The target is a bacterial protein containing a nucleoside phosphorylase domain, and the binder is a nanobody.

Target sequence: MVQGIPLTGIIIATDLEAEPFIKALKMQEIEDRPFPVYGCDNIFLSISGIGKANAAMATAYMCSKFDPKWIMNLGAAGATQASRELGDIYHIEKVIEPDRPHPASGTPYVQIPDVLPGFKKAVLATQDRAVDDIETFRQIAPLADLVDMEGASVVQASKRFGKRCLLFKFVSDTPIHAGQRELIMEHVKHYGAPFCEFISNEVIPVLAPRNDKKRCYVLI

Starting nanobody: QVQLQESGGGLVQAGGSLRLSCAASGFTISDATMGWYRQAPGKEREFVAAIFSDGVTVYADSVKGRFTISRDNAKNTVYLQMNSLKPEDTAVYYCAAHGLVDGVSSDYWGQGTQVTVSS

Predicted structure:
């Protein structure tokens, strides 16, 4: 590692969500086990797989193997209110786990990520069961603005390793789209590109130094 | 009530320096993430720098090495030292905070201070 240049570890659940970043940042695959890891300059990206266990293990691996200063979880999320617009981008200020109630109180566990001012904010609910029906959206809506399957566990794992963790999500679906898996995947493909542009232009430069020679012409 | 008041803007020649101040009231800055943003005419607001509650700092690439964010917790004030100023740095500079006040997590903004860099 170059002294004084912060290293960023990006955790993304699926190939579909990761592809725009890998292409835009011209990243090269450097490992494929235990998780696919792509690298470019001072940025590493791992494709974790869906769900809390996968995301937590990939985050722990990233922290142990590469010792980044920053962890960032990126991906799609469902909005709990139909009035939210597809493609809208949110910085997560709080994560709850509806499927993991505290044994004593019955209230969901809470994970608090690092938060920068100046971005649109949302509360995220993370659970292992996909939210694909209107009743589940309705149950979560009083608690959170967005739903996903990874965010809470990335925050939790990052804290175990003493790493700062930023979460950004874009809206791929709302209750109107419940159960429409192929349409939602089309949204992820369509809105994933503008999301990648936003993160690359507005967030990554904050965390990682710019290299004018080019981001990914340098091997590991 | 949370308030952020910026000061220290003005007109400066290219290559010059300015120091912006942001006096905060209604919360303790060491419990918050404090930041600076700027907005040039006809452009969207852009991130400049932030300082986290534990003192770690981050910078936009365009200002890295020229600008320094700092704070004085005793004065509840955040600073932006701007060196080697360029005409492209001309903007209204806003102080921003993200923190928890009365149990509510929120962003807070100052009114802005104009910085103009002449060539």
């Amino acid at each position: 590692m170059v002294q004084g240049i912060p290293l960023t570890g990006i955790i993304i659940a699926t190939d579909l969500e990761a592809e725009p970043f890998i292409k835009a940042l011209k990243m090269q695959e450097i490992e494929d086990r235990p998780f696919p890891v792509y690298g470019c300059d001072n940025i590493f990206l791992s494709i974790s797989g869906i769900g809390k266990a996968n995301a937590a293990m990939a985050t722990a691996y990233m922290c142990s193997k590469f010792d980044p200063k920053w962890i960032m979880n990126l991906g799609a999320a469902g909005a709990t209110q139909a009035s939210r617009e597809l493609g809208d981008i949110y910085h997560i200020e709080k994560v709850i786990e509806p499927d993991r109630p505290h044994p004593a109180s019955g209230t969901p566990y809470v994970q608090i990520p690092d938060v920068l001012p100046g971005f649109k904010k949302a509360v995220l609910a993370t659970q292992d069961r996909a939210v694909d029906d209107i009743e589940t959206f309705r149950q979560i809506a009083p608690l959170a603005d967005l739903v996903d399957m990874e965010g809470a566990s990335v925050v939790q794992a990052s804290k175990r390793f003493g790493k700062r963790c930023l979460l950004f999500k874009f809206v791929s679906d709302t209750p109107i789209h419940a159960g429409q898996r192929e349409l939602i995947m089309e949204h992820v493909k369509h809105y994933g590109a503008p999301f990648c542009e936003f993160i690359s232009n507005e967030v990554i430069p904050v965390l990682a130094p710019r290299n004018d020679k080019k981001r990914c012409y340098v091997l590991i | 009530q949370v308030q952020l008041q910026e000061s220290g803007g003005g007109l400066v020649q290219a290559g010059g320096s300015l120091r912006l101040s942001c006096a905060a009231s209604g919360f303790t800055i060491s419990d918050a993430t404090m930041g600076w943003y700027r907005q040039a005419p006809g452009k969207e607001r852009e991130f400049v720098a932030a300082i986290f509650s534990d003192g770690v700092t981050v910078y936009a690439d365009s200002v890295k090495g020229r600008f320094t964010i700092s704070r004085d917790n005793a004065k509840n004030t955040v600073y932006l030292q701007m060196n080697s100023l360029k005409p492209e740095d001309t903007a209204v500079y806003y102080c921003a905070a993200h923190g928890l006040v009365d149990g509510v997590s929120s962003d807070y903004w100052g009114q802005g201070t104009q910085v103009t860099v002449s060539s």

Residues are numbered sequentially along each chain, without an antibody numbering scheme. The target site centres on a loop running through Val115, Leu116, Pro117 and Gly118. Around it lie the strand residues Trp70, Lys121 and Arg164, the loop residue Glu93, and a helix carrying Val206.

Every structure and binding outcome here comes from computation, and none is measured. Each mutant is made from and compared with the parent sequence, meaning the best design so far.

## Mutant 1

Does V58L+Y59N+D107G make the binder–target association less stable?

Prediction: Yes, association becomes less stable.

In the binder's CDR2, Val58 rests against target Trp70 and Val206, while Tyr59 grazes the helix. Asp107 in CDR3 forms a salt bridge with target Lys121 and a hydrogen bond to the Gly118 backbone. Glycine has no side chain to supply either, but the mutant has no reliable pose, and no single replacement can be blamed.

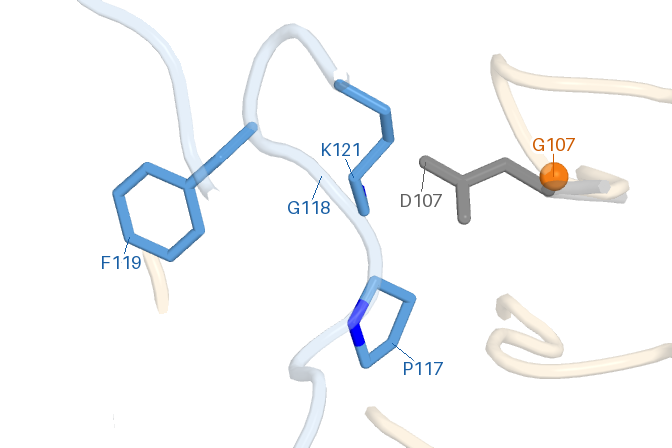
D107G laid onto the parent's pose, with the old side chain gray, the new one orange, and target Pro117, Gly118 and Lys121 blue. Only one of the repeated predictions is pictured each time, with dashes for its possible hydrogen bonds; the text follows the consensus of the predictions, so the two can differ.

## Mutant 2

Is A50G expected to keep, gain or lose binding?

Prediction: Likely to lose binding.

Ala50 in CDR2 only brushes target Leu116, yet the glycine mutant cannot be placed with confidence. So light a contact explains little, though glycine may loosen the nanobody's backbone.

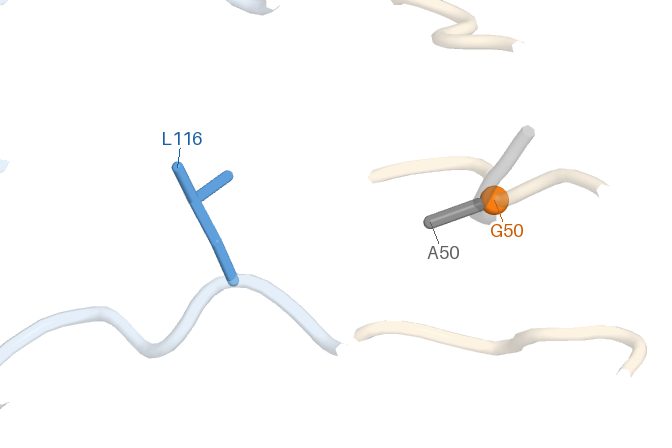
A50G beside target Leu116.

## Mutant 3

Quick check on G35E: gain, loss, or wash?

Prediction: Loss.

Gly35 in CDR1 lies just within reach of target Pro117. With glutamate there, no dependable pose emerges, perhaps because a long, charged side chain crowds the nonpolar proline ring.

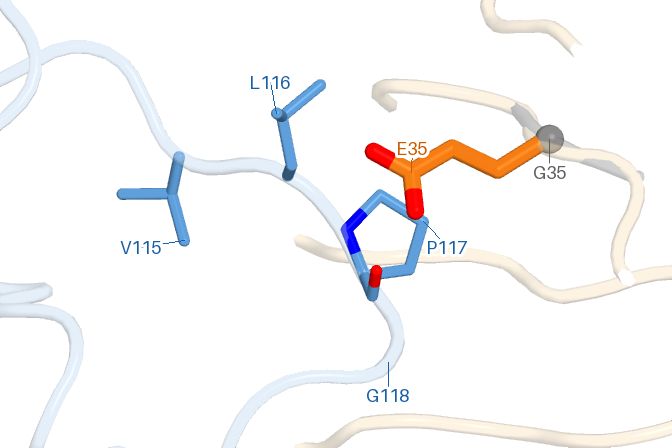
G35E laid onto the parent's pose, with target Val115 through Gly118.

## Mutant 4

Does A96W make the association less stable?

Prediction: Yes, it becomes less stable.

The methyl group of Ala96 in CDR3 sits against target Pro117. Tryptophan is probably too bulky for that space, although its own contacts are unresolved.

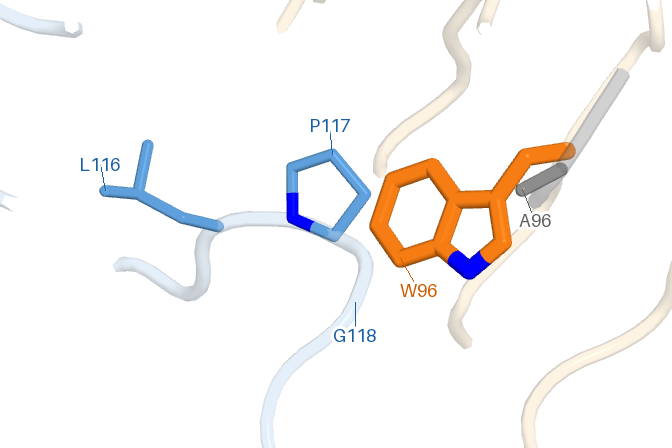
A96W with target Leu116, Pro117 and Gly118.

## Mutant 5

Should we expect D54E to keep, gain or lose binding?

Prediction: Likely to lose binding.

Asp54 in CDR2 forms a salt bridge with target Arg164. Glutamate keeps the charge and adds a methylene group, yet the pose becomes uncertain. This suggests that side-chain length or loop geometry matters here.

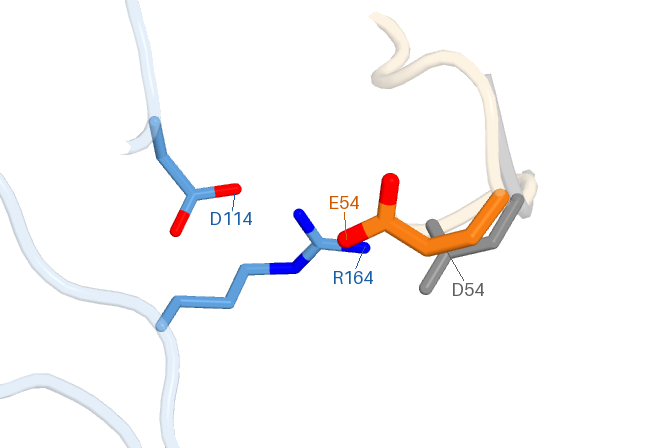
D54E laid onto the parent's pose, with target Asp114 and Arg164.

## Mutant 6

G35W+Y59L+H98I: gain, loss, or wash?

Prediction: Loss.

Binder Gly35 and Tyr59 make only glancing contacts, whereas His98 in CDR3 nestles among target Glu93, Val115, Pro117 and Lys121. The mutant has no trustworthy pose. Tryptophan may crowd Pro117, or isoleucine may suit the charged neighbours poorly. The starting nanobody remains the parent sequence.

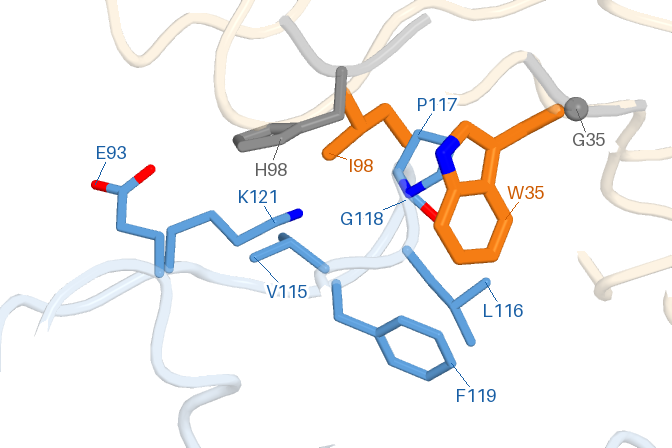
G35W+H98I laid onto the parent's pose, with target Glu93, Val115 through Phe119, and Lys121.

## Mutant 7

Does V56Y+V58L+H98Y make the association less stable?

Prediction: No, association becomes far more stable.

In CDR2, Val56 only grazes target Arg164, but Tyr56 lies against Lys69, Trp70 and Arg164. Binder Leu58 keeps valine's contacts with target Trp70 and Val206 and also reaches Leu207. In CDR3, Tyr98 retains histidine's neighbours and adds a hydrogen bond to target Glu93. Meanwhile, binder Ser105 loses its hydrogen bond to Glu93, and binder Asp61 loses contact with target Pro205.

The larger side chains plausibly cover the surface more fully, though their contributions cannot be separated. All three replacements enter the parent sequence.

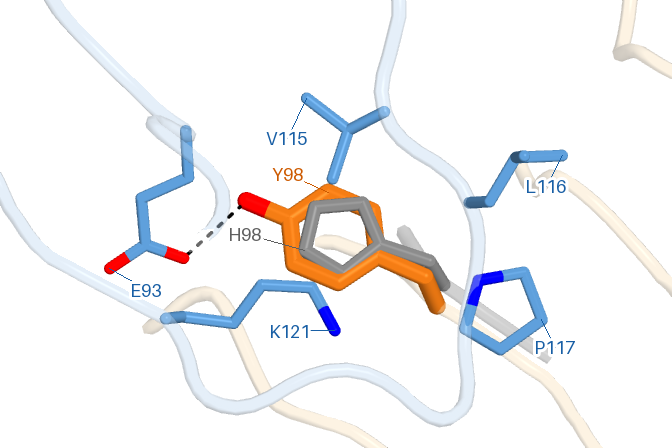
H98Y with target Glu93, Val115, Pro117 and Lys121.

## Mutant 8

Is Y98D expected to keep, gain or lose binding?

Prediction: Likely to lose binding, by a large margin.

Binder Tyr98 hydrogen-bonds to target Glu93 and lies against Val115, Pro117 and Lys121, while the aspartate mutant has no reliable placement. Removing the ring and bringing a negative charge near Glu93 probably both hurt.

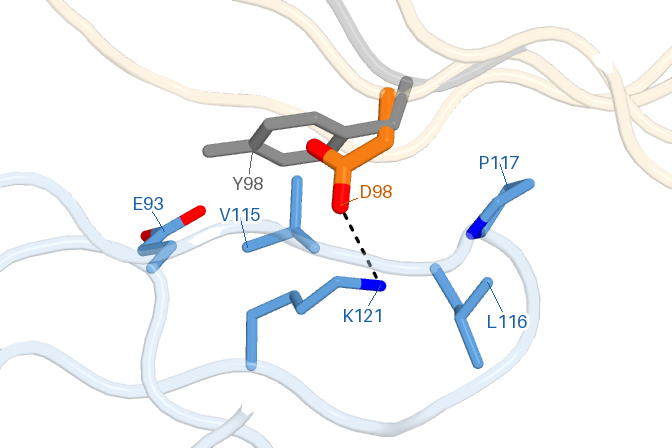
Y98D with target Glu93, Val115, Pro117 and Lys121.

## Mutant 9

Quick check on Y56W+A97L+Y98E: gain, loss, or wash?

Prediction: A large loss.

The mutant enlarges both binder Tyr56, beside target Trp70, and binder Ala97, which skims Pro117. It also replaces binder Tyr98 with an acid. Its contacts cannot be established. Repulsion from target Glu93 would agree with Y98D, but the other replacements may contribute.

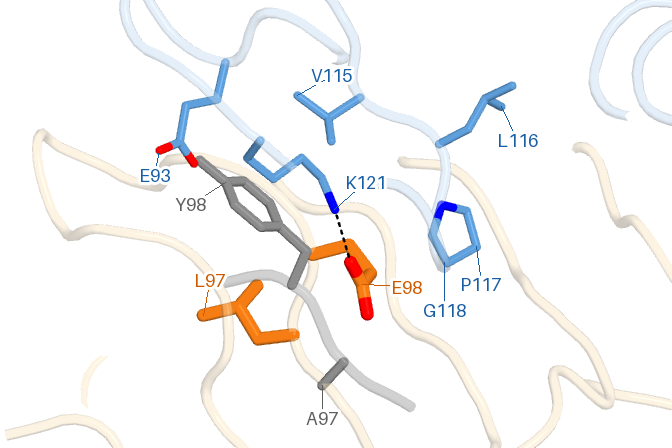
A97L+Y98E with target Glu93, Val115 through Gly118, and Lys121.

## Mutant 10

Does A50R+L58M+D107Y make the association less stable?

Prediction: Yes, it becomes much less stable.

A long, charged arginine replaces binder Ala50 beside hydrophobic target Leu116. Flexible methionine replaces binder Leu58 at target Trp70, Val206 and Leu207, and tyrosine cannot reproduce binder Asp107's salt bridge to target Lys121. Any of these could explain why no convincing pose appears.

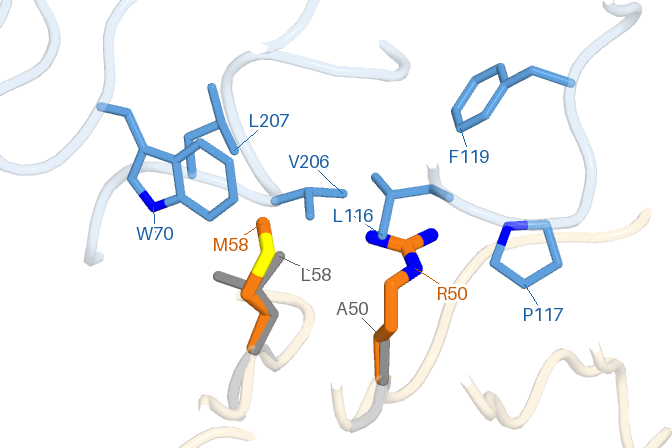
A50R+L58M laid onto the parent's pose, with target Trp70, Leu116, Val206 and Leu207.

## Mutant 11

Should we expect Y56P to keep, gain or lose binding?

Prediction: Likely to lose binding.

Binder Pro56 still touches target Arg164 but gives up tyrosine's contacts with Lys69 and Trp70. Binder Phe52 picks up contact with target Arg164, and binder Leu58 with target Leu116. These apparently do not compensate for proline's shorter reach or its constraint on the backbone.

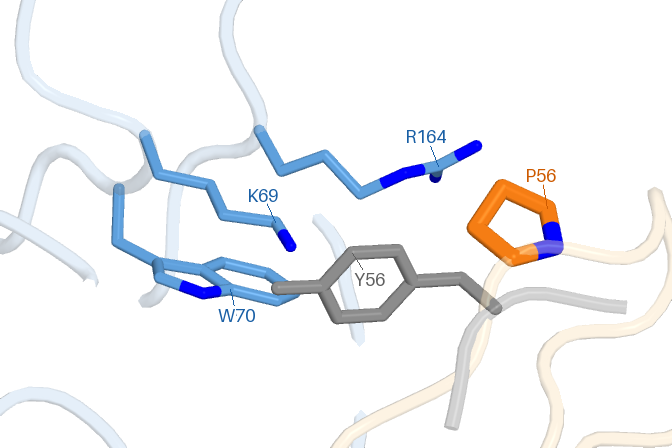
Y56P with target Lys69, Trp70 and Arg164.

## Mutant 12

T33V+L58Y+D107I: gain, loss, or wash?

Prediction: A large loss.

Thr33 in CDR1 and Asp107 in CDR3 hydrogen-bond to the target backbone at Val115 and Gly118, respectively. Their nonpolar replacements cannot make side-chain hydrogen bonds, and tyrosine may overfill the space held by binder Leu58. With the pose unresolved, these remain possible reasons only.

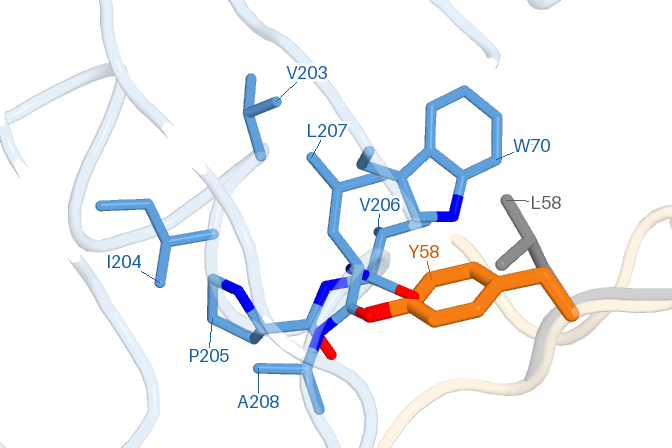
L58Y laid onto the parent's pose, with target Trp70 and Val203 through Ala208.

## Mutant 13

Does G99A make the association less stable?

Prediction: No, association becomes more stable.

Neither Gly99 nor Ala99 in CDR3 touches the target consistently, so contacts at this position do not explain the result. Alanine restricts backbone motion and may steady the loop beside binder Tyr98. A99 is carried into the parent sequence.

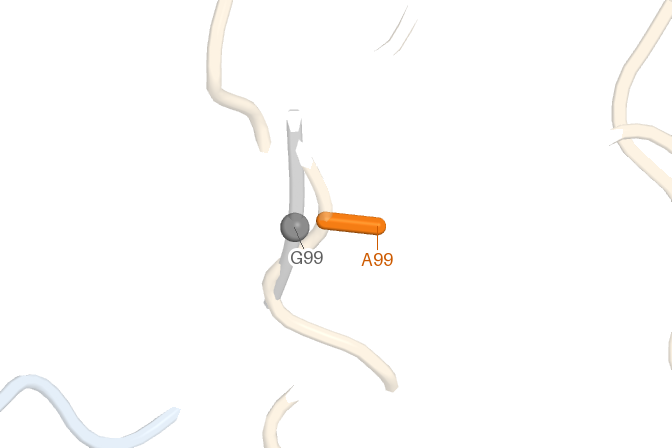
G99A, with no target residue near enough to draw.

## Mutant 14

Is Y56E+L100E+V104I expected to keep, gain or lose binding?

Prediction: Likely to keep it.

In the current parent, binder Tyr56 both touches and hydrogen-bonds to target Trp70. Glu56 loses those interactions but stays against target Lys69 and Arg164, forming a salt bridge with Lys69. This may be an even trade, although the CDR3 replacements at 100 and 104 could matter despite lacking steady target contact before or after. The parent sequence is unchanged.

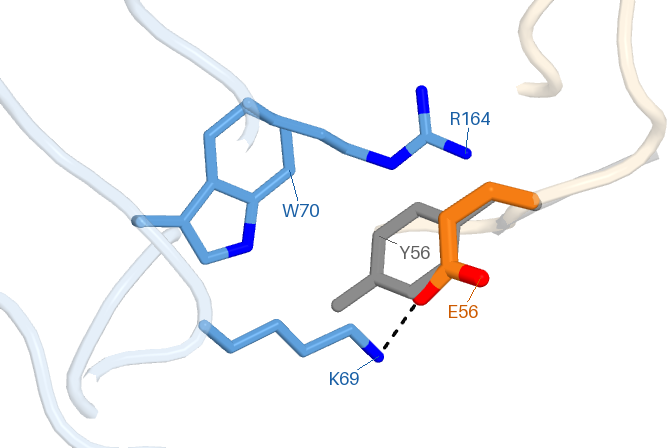
Y56E with target Lys69, Trp70 and Arg164.

## Mutant 15

Quick check on Y56W+L58I+A96F: gain, loss, or wash?

Prediction: A large loss.

Binder Tyr56 and Leu58, which both lean on target Trp70, change shape, and a bulky ring replaces binder Ala96 against target Pro117. The mutant cannot be positioned reliably. Crowding at Pro117 would echo A96W, but that effect is not isolated here.

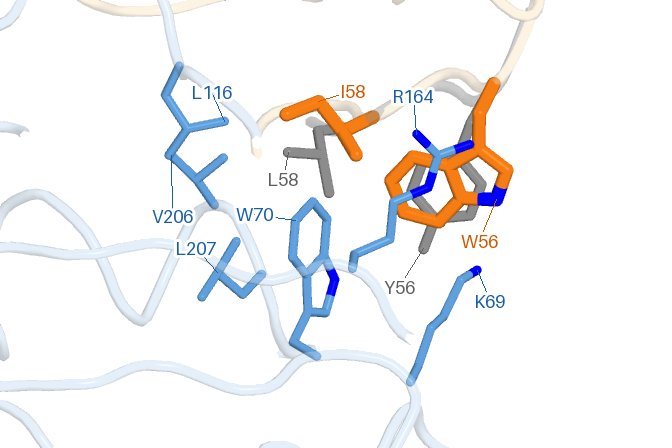
Y56W+L58I with target Lys69, Trp70, Arg164, Val206 and Leu207.

## Mutant 16

Does L100E+V104I+S106G make the association less stable?

Prediction: No, it becomes more stable.

None of these CDR3 positions has a lasting target contact before or after, so the effect may come through loop conformation. L100E+V104I also appears in mutant 14, but alongside Y56E, so the comparison cannot single out S106G. All three replacements are kept.

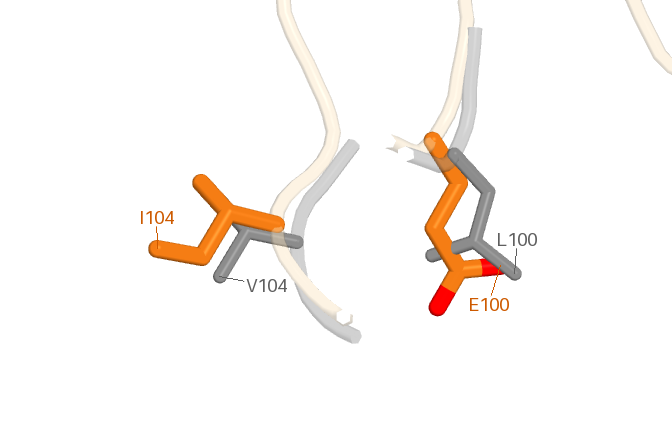
L100E+V104I, with no target residue near enough to draw.

## What this target wants

The best design overall is mutant 16, carrying V56Y+V58L+H98Y+G99A+L100E+V104I+S106G. It is predicted to bind far better than the starting nanobody, and its interface is modelled with confidence.

Its sequence: QVQLQESGGGLVQAGGSLRLSCAASGFTISDATMGWYRQAPGKEREFVAAIFSDGYTLYADSVKGRFTISRDNAKNTVYLQMNSLKPEDTAVYYCAAYAEVDGISGDYWGQGTQVTVSS

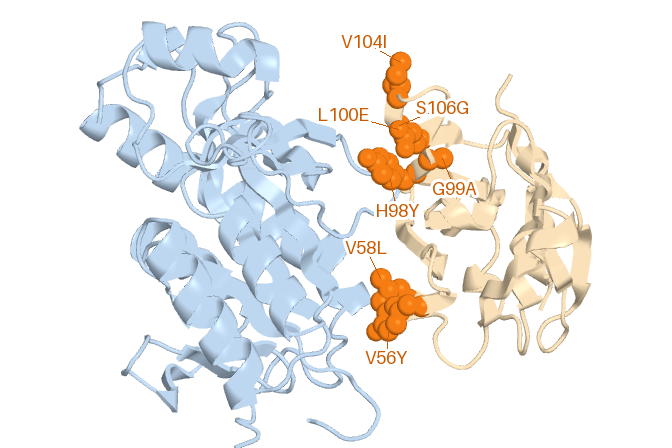
The whole final complex, with the target pale blue, the binder pale orange, and side chains that differ from the start as orange spheres.

The predictions favour a close fit around the target's Pro117 loop. Binder Thr33, Tyr37 and Asp107 offer polar side chains to its backbone, and Asp107 also pairs with target Lys121. Small residues appear to suit the binder positions alongside: glycine at 35 and alanine at 50 and 96. At binder position 98, tyrosine both covers the loop and hydrogen-bonds to target Glu93.

Around target Trp70, the favoured binder presents aromatic Phe52 and Tyr56, with hydrophobic Leu58 extending to target Val206 and Leu207, and the short acid Asp54 pairing with target Arg164. Glutamate may also serve at binder position 56. CDR3 residues that make no steady contact are worth varying too.

The predictions argue against placing an acid at binder position 98, glutamate at 35 or 54, a bulky ring at 96, glycine at 50 or proline at 56. They also discourage removing the polar groups at 33 and 107, although that evidence comes only from combined replacements.